The site on bacterial 6-carboxy-5,6,7,8-tetrahydropterin synthase posed a mixed chemical problem. Its strands offered backbone hydrogen-bonding groups among alanine, glycine, histidine and small hydroxyl-bearing residues, while neighbouring loops and helices added an isoleucine, more polar groups and some charges. A binder had to cover this surface and compensate any polar group it took away from water. Every structure here was computed, and every effect on binding came from a structure prediction model's assessment of the interface, not from measurement.

The target sequence was: MFDISVEGTFSAAHQVKGYPGDCADIHGHTYRISIKVRTNNLNKLGMAMDFRRVKKELNKILKKLDHTTLNKLPFFKKHNATAEWVAVYIYNEMKKKIKAITSVTVWEGPDNTVTYYEA

The starting design, a 94-residue minibinder, was: HRVTEREKRRNRRTHRRVREQIRRYYPEFRRQGFEVFVDDEEGEVIVVRVFRANFRRQTMRLVDEFVLRYRDFGNDVDRMVRDILRRVRRVINR

Modelled complex:
Amino acid sequence: MFDISVEGTFSAAHQVKGYPGDCADIHGHTYRISIKVRTNNLNKLGMAMDFRRVKKELNKILKKLDHTTLNKLPFFKKHNATAEWVAVYIYNEMKKKIKAITSVTVWEGPDNTVTYYEA
Amino acid sequence: HRVTEREKRRNRRTHRRVREQIRRYYPEFRRQGFEVFVDDEEGEVIVVRVFRANFRRQTMRLVDEFVLRYRDFGNDVDRMVRDILRRVRRVINR
Repeated sequence: MFDISVEGTFSAAHQVKGYPGDCADIHGHTYRISIKVRTNNLNKLGMAMDFRRVKKELNKILKKLDHTTLNKLPFFKKHNATAEWVAVYIYNEMKKKIKAITSVTVWEGPDNTVTYYEA
Repeated sequence: HRVTEREKRRNRRTHRRVREQIRRYYPEFRRQGFEVFVDDEEGEVIVVRVFRANFRRQTMRLVDEFVLRYRDFGNDVDRMVRDILRRVRRVINR
């Protein structure tokens, strides 16, 4: 079995409503994303997966999030825009295109990560 | 004044075009330490937010916010882009 990883980034903002100072409480972050794909198949060149295809699909998803206020997207009207729910969102969108996806890891800032796994 | 659903659809198309044009300037803003977000509010207005970035901490702080009404510009993408750039650059150059 082989695990392959591709990475991307996006910058987004989110608002917290109903908390003291909520009119002034819009916060922005740059998120680093890593996704993992698992396969035991190699092509004739000895490569497990075309990284370019996986990266292209990831970048399409991240472009929709990039430079947006997450709270305005339908998914994030239902779920707080936490690193956990960002990971779930990206996983669900990638799964539609890349069935072999196994996890999504989200950095929120330089030191903190959340990883969402297929159950 | 109430914006109709047909007008909202037109406005959201205008927003996408404005945002695509402004996206071309993200590298310039970033080099000067800023991030600029161009959001649509329910098909009624564009809200532009200017953030000062802290690249080490991967955070950004809101430093200015302004609104463009589609009707005031007749949905003219080029006019809206020029107005946004002028106002953003004024903030950056303070």

In the starting model, the binder's third strand made backbone hydrogen bonds with target G28 and T30. Its first strand lay across target A12, A13 and the loop from H67 to T69, its second strand rested on target I26, and its first helix approached target K63, D66 and H67. Each step made substitutions in the working design, the best binder up to that point.

Step 1 changed the binder's third strand with T59S and M60F. T59 had only grazed target G28 and H29, whereas M60 had packed against both and made the backbone hydrogen bond to G28. The predicted outcome was improved binding, and both substitutions were carried forward. F60 kept methionine's contacts and extended onto target S11 and A12, S59 stayed peripheral, and binder F51 picked up target H27. The broader coverage by the ring was the likely cause, although this step did not separate the substitutions.

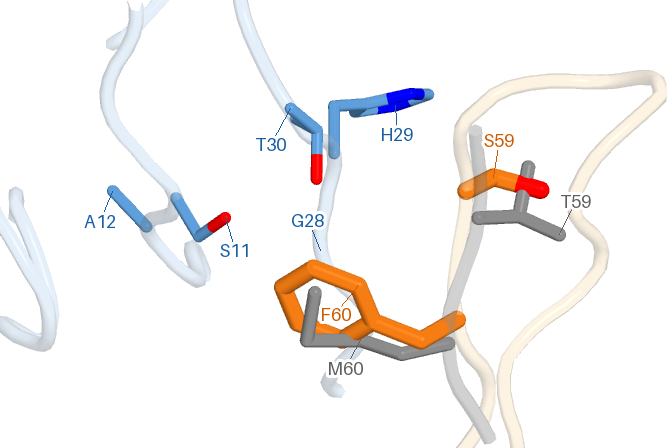
M60F and T59S beside target S11, A12, G28, H29 and T30, with old side chains gray, new ones orange and target residues blue. The close-ups each come from a single predicted structure, whose polar contacts are dashed; a bond that most other predictions lack is treated as absent in the text.

Step 2 was E41D, shortening a first-strand glutamate that had formed a salt bridge with target K72. If this substitution was made, the model predicted, the binder would bind about equally well, so it was not kept. D41 had no stable contact with the target, suggesting that the salt bridge had been worth little, as is common for ion pairs exposed to water.

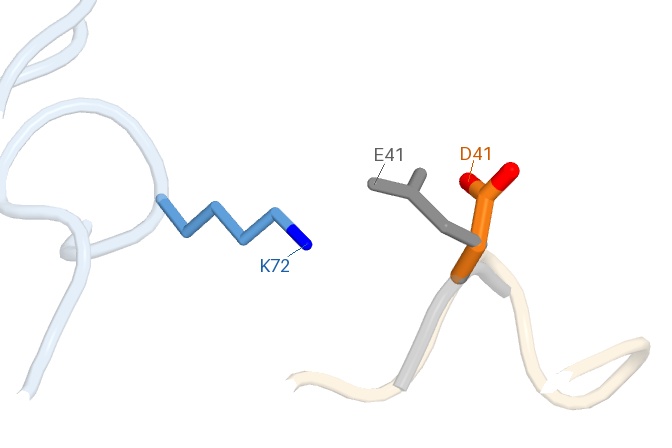
E41D beside target K72.

Step 3 combined R19V with D40S. Binder R19, in the first helix, had hydrogen-bonded to the backbone of target D66 and H67, and binder D40 had brushed target K72. The variant was predicted to be about as good a binder as the working design, which stayed in place. V19 no longer engaged the target and S40 remained marginal, so the arginine's hydrogen bonds appeared dispensable.

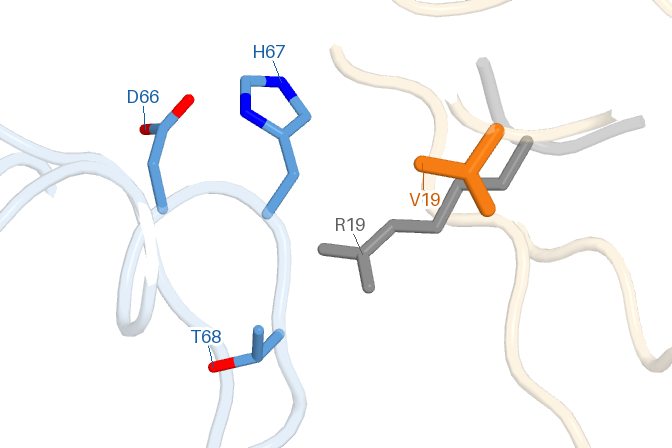
R19V near target D66, H67 and T68.

Step 4 brought D39A and R49K. The aspartate had hydrogen-bonded to target T69, and the arginine had leaned on target I26 from the second strand. The computed verdict was essentially unchanged binding, and neither was adopted. K49 still lay against the isoleucine, as its similar aliphatic stem would allow. A39 lost the hydrogen bond, which had apparently contributed little.

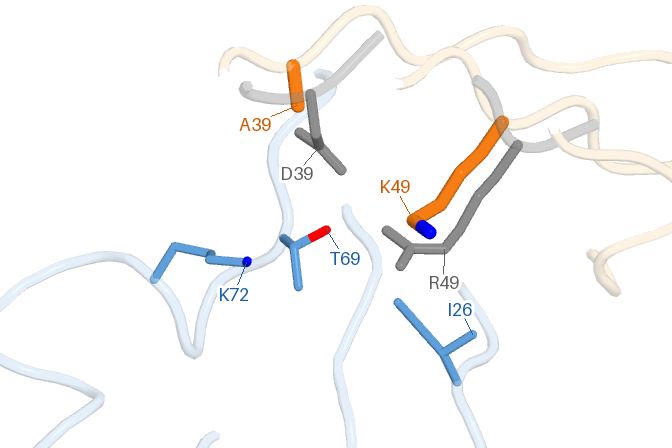
R49K and D39A with target I26, T69 and K72.

Step 5 placed S59D and L62F in the third strand, where S59 had skimmed target G28 and H29 and L62 had packed against target I26. With this pair, the binder was expected to bind less tightly, and it was set aside. Both new residues kept the same partners. Elsewhere, binder E20 and R23 engaged target K63, while binder R19 lost its bond to target H67 and binder F51 left target H27. These shifts did not clearly explain the decline or assign it to either substitution.

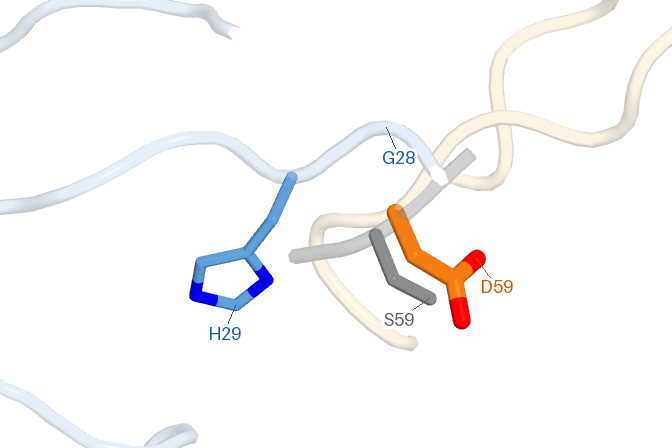
S59D beside target G28 and H29.

Step 6 paired R19N, at the arginine bonded to the backbone of target D66 and H67, with R57T, at a loop residue in glancing contact with target G109 and P110. Once these were made, the binder was predicted to grip about as tightly as the working design, which was retained. N19 made no lasting contact, T57 stayed at the fringe, and binder R23 formed a salt bridge with target D66. Again the binder seemed able to do without R19.

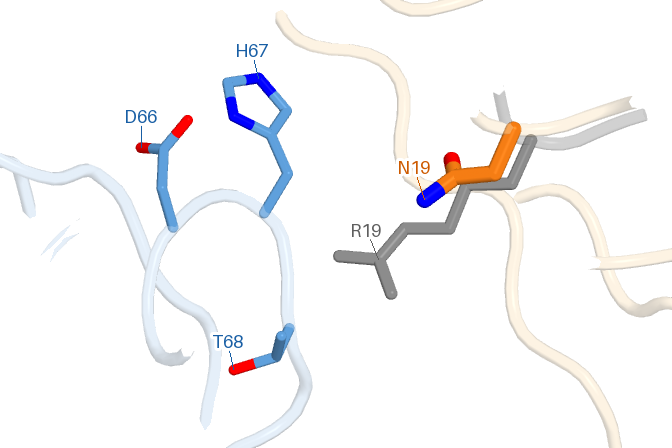
R19N near target D66, H67 and T68.

Step 7 changed the first strand with D39E and E41D. D39 had hydrogen-bonded to target T69, and E41 had paired with target K72. The predicted outcome was an improvement, and both entered the working design. E39 packed along target T68 and T69 and hydrogen-bonded to both the backbone and side chain of T69. D41 scarcely reached the lysine, and binder F51 lost target H27. Because E41D alone had been neutral in the same background, the gain pointed to D39E. Its extra methylene probably let the carboxylate settle against the loop in a way aspartate could not.

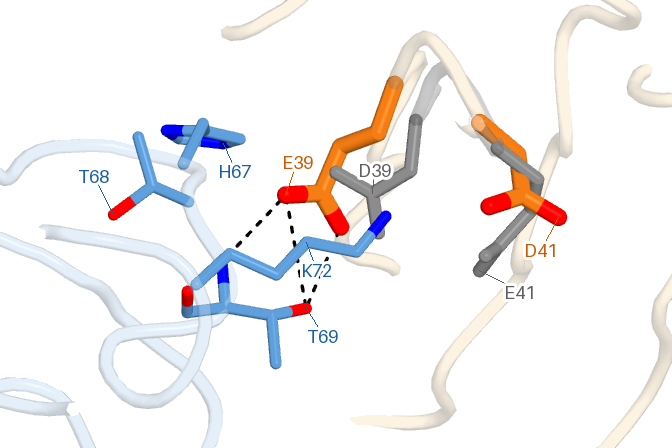
D39E and E41D with target H67, T68, T69 and K72.

Step 8 introduced F37Y and Q58N. Binder F37 had covered target A12, A13, H67 and T68 from the first strand, while binder Q58 had made a backbone hydrogen bond with target T30 and rested on target G109 and P110. If both were made, the binder was predicted to bind worse, so neither was kept. Y37 added hydrogen bonds to target S11 and the A12 backbone, but N58 gave up the glutamine's contacts and merely brushed target H29. Among other shifts, binder F60 slipped off target A12. Either substitution could have been responsible.

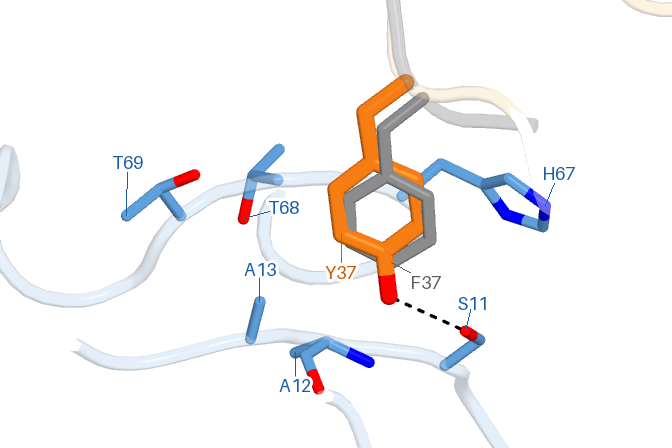
F37Y among target S11, A12, A13, H67, T68 and T69.

Step 9 made F37Y alone, at the same ring over target A12, A13, H67 and T68. This variant was modelled as a worse binder than the working design and was dropped. The tyrosine preserved the packing and hydrogen-bonded to target S11 and the backbone from S11 to A13. Binder F51 gained target A13, but binder F60 again lost target A12, and binder L62 lost target I26. The new bonds probably failed to repay the cost of desolvating the hydroxyl and disturbing the neighbouring packing.

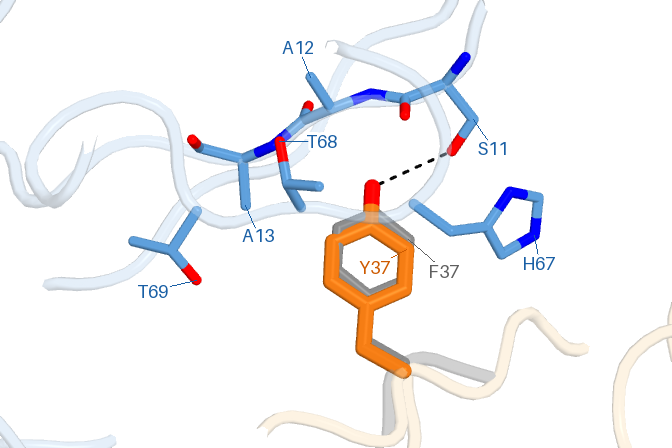
F37Y with target S11 to A13 and H67 to T69.

Step 10 joined R19N to E39Y, replacing the arginine that reached the target backbone around D66 and the glutamate fitted against target T68 and T69. The predicted verdict was greatly reduced binding, and the pair was rejected. N19 lost contact, while Y39 kept the packing and a side-chain hydrogen bond to target T69 but lacked the bond to its backbone. Since R19N had been tolerated in step 6, suspicion fell on E39Y. A bulky, neutral phenol was plausibly a poor replacement for a well-seated carboxylate.

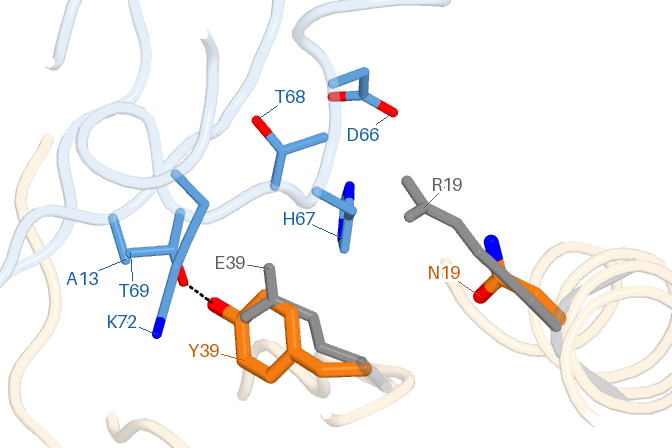
E39Y and R19N with target A13, D66 to T69 and K72.

Step 11 was F37I, exchanging the ring that lay on target A12, A13, H67 and T68 for a branched aliphatic group. With F37I, the binder was expected to bind more tightly, and this became the working design. I37 held all those partners except A12, and binder F51 now packed against target A13. That contact had also appeared with tyrosine, so it could hardly be the whole explanation. Isoleucine's compact nonpolar shape and its preference for strands may both have helped.

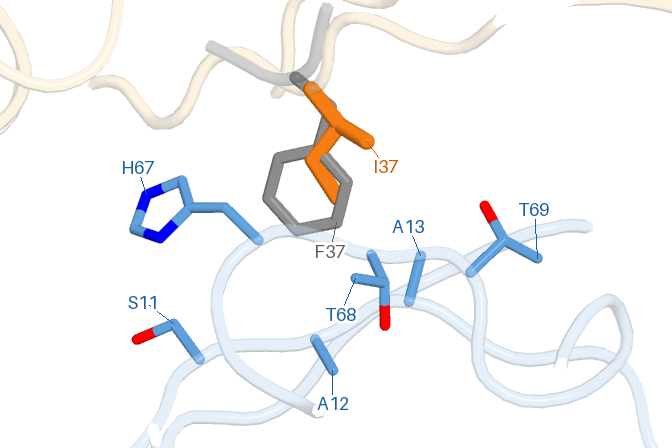
F37I among target S11, A12, A13, H67, T68 and T69.

Step 12 combined D41N and F51K. Binder D41 had been just within reach of target K72, and binder F51 had sat on target A13 from the second strand. Once these were made, the binder was predicted to grip far more loosely, and the working design stood. The model could not place this variant reliably, leaving no new contacts to interpret. Putting a charge into nonpolar packing seemed the likelier fault, though it was not tested separately.

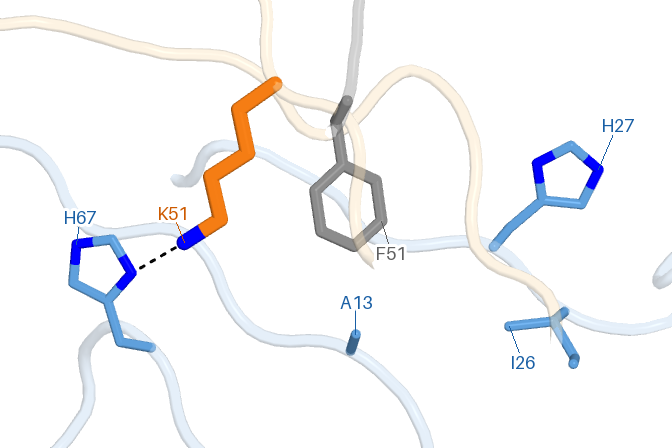
F51K with target A13, I26, H27 and H67.

Step 13 made a single change, F60N, at the ring spanning target S11, A12, G28 and H29. The computed outcome was a large decline, and phenylalanine stayed. N60 retained the backbone bond and packing at target G28 and added a hydrogen bond to target T30, but no longer covered the ring's other partners. Contacts gained elsewhere, including a salt bridge from binder E39 to target K72, did not compensate. This position evidently depended on broad nonpolar coverage in addition to backbone pairing.

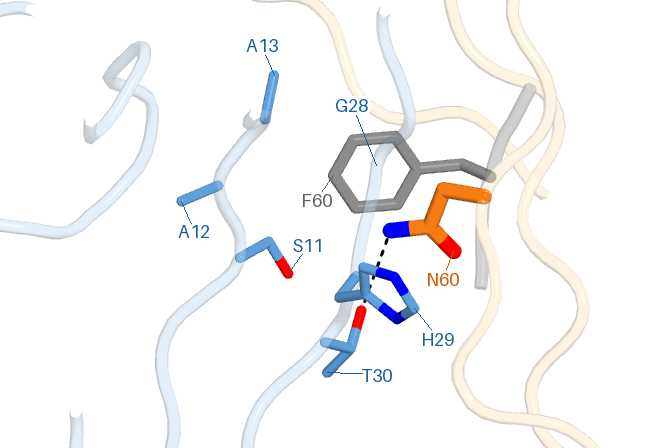
F60N beside target S11 to A13 and G28 to T30.

Step 14 brought E39L and F51G, replacing the carboxylate bonded to target T69 and the ring on target A13. If both were made, the prediction ran, the binder would bind far worse, and they were discarded. No trustworthy bound arrangement emerged. Losing a polar anchor and a packing group together was a plausible cause, and glycine may also have loosened the strand, but these effects could not be separated.

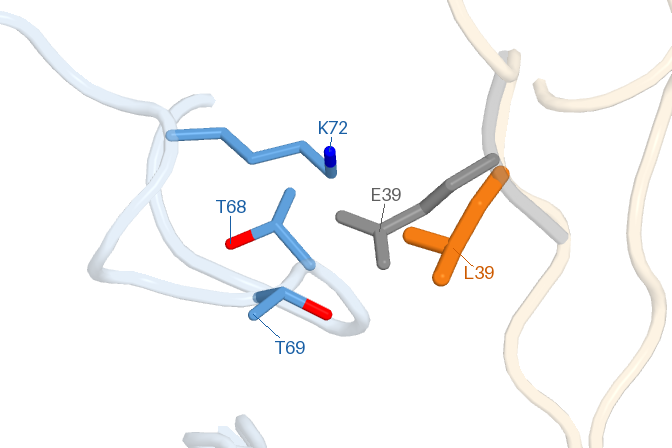
E39L near target T68, T69 and K72.

Step 15 put Q58G and F60M into the third strand. Q58 had rested on target G109 and P110, and F60 on target S11, A12, G28 and H29. The variant was predicted to be a worse binder than the working design and was not kept. The backbone bonds to target T30 and G28 survived, but G58 lost the glutamine's packing and M60 did not reach target S11 or A12. The loss of side-chain coverage was the likely reason, consistent with step 1, though each position's share was unknown.

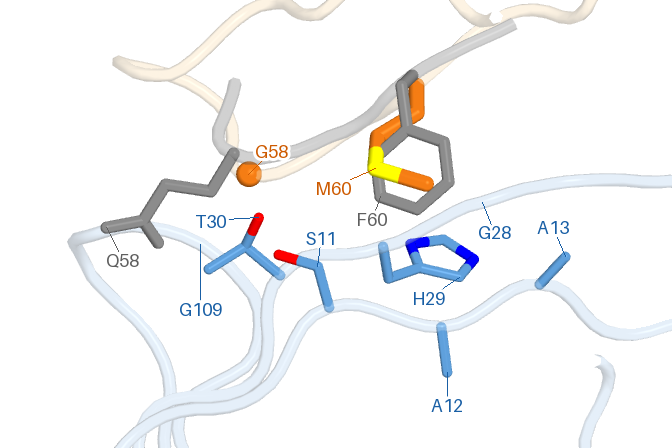
F60M and Q58G with target S11 to A13, G28 to T30 and G109.

Step 16 paired E35S with F60D. Binder E35 had hydrogen-bonded to target H67, and binder F60 had bridged the target strands at A12 and G28. The modelled verdict was sharply reduced binding, so the working design held. S35 only brushed target S11 and H67. D60 stayed on target G28 and H29 and hydrogen-bonded to target T30, but abandoned target S11 and A12. As with asparagine, polar bonds seemed unable to replace the ring, and losing the histidine bond may have added to the cost.

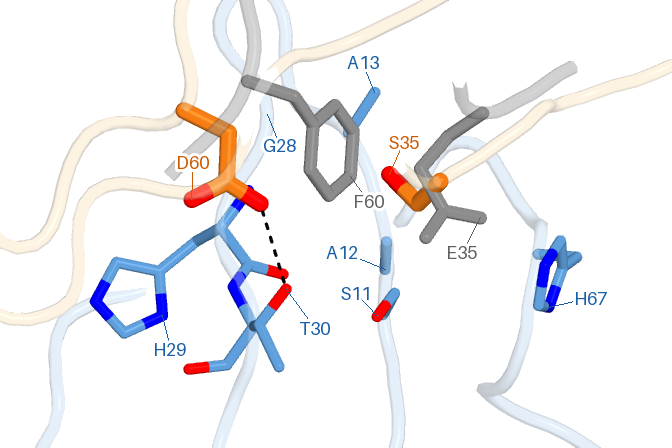
F60D and E35S with target S11 to A13, G28 to T30 and H67.

Step 17 was R23M, removing a positive charge on the first helix that had sat close to target K63. With R23M, the binder was expected to bind about as tightly, and arginine was retained. M23 made no persistent contact. Any repulsion had probably been weak, since long, flexible side chains can avoid each other in water.

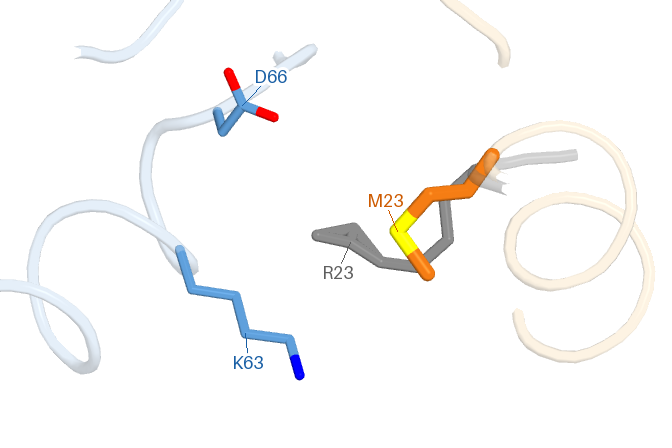
R23M near target K63 and D66.

Step 18 made V81A in the binder's second helix, where the valine had no regular contact with the target. Once it was made, the predicted grip was about the same, and the substitution was not adopted. A81 was likewise away from the interface, which presumably explained the indifference.

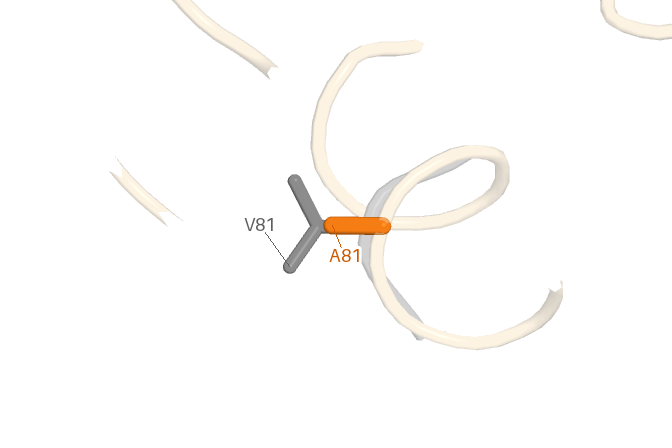
V81A, with no target residue close enough to be drawn.

Step 19 changed the first helix with R23M and Y26N. Binder R23 had been near target K63, and binder Y26 had leaned on target H67. The predicted outcome was no appreciable change, and neither was kept. M23 and N26 both packed against that histidine, and binder I37 gained target A12. Either the tyrosine ring mattered little or the new packing made up for it.

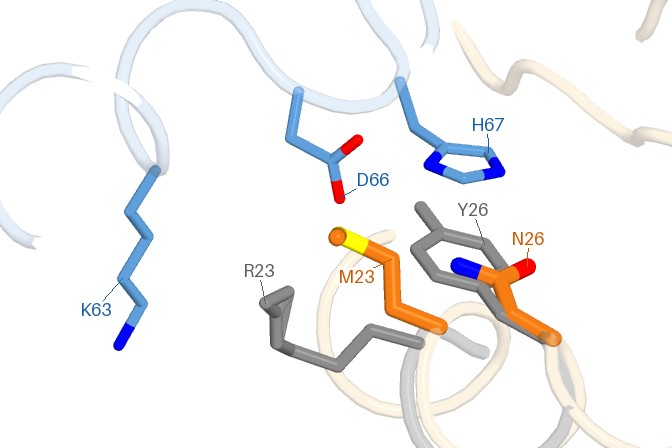
Y26N and R23M with target K63, D66 and H67.

The best design overall was the one from step 11, carrying F37I, D39E, E41D, T59S and M60F. It was predicted to bind far better than the starting design, with a confidently modelled interface.

Its sequence was: HRVTEREKRRNRRTHRRVREQIRRYYPEFRRQGFEVIVEDDEGEVIVVRVFRANFRRQSFRLVDEFVLRYRDFGNDVDRMVRDILRRVRRVINR

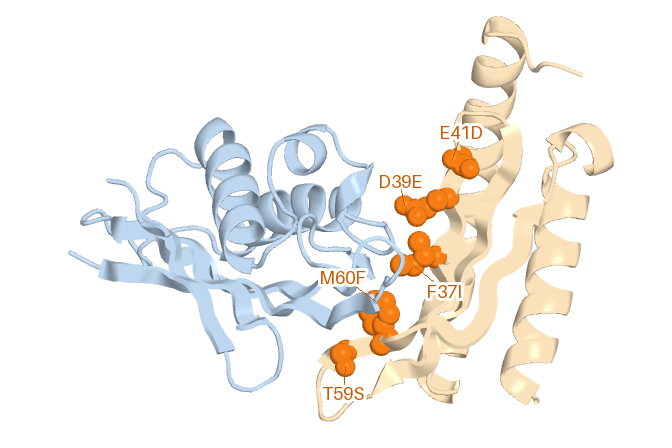
The whole final complex, with the target pale blue, the binder pale orange and the side chains that differ from the start as orange spheres.

For this target, the predictions favored a binder strand paired with the backbone of target G28 and T30, supported by well-fitted side chains. Binder position 60 did best with phenylalanine reaching across to target S11 and A12. Binder position 37 preferred compact, nonpolar isoleucine against target A13, H67 and T68, and binder position 39 preferred glutamate, long enough to engage both the backbone and side chain of target T69. Keeping binder F51 and Q58 was also favored, although that evidence came only from paired substitutions. Binder positions 19, 23, 41 and 81 tolerated change, and adjusting peripheral charges achieved little. The predictions argued against a small polar residue at binder position 60, tyrosine at 37 and probably at 39, and, more generally, against gaining hydrogen bonds at the expense of nonpolar packing on the target's strands.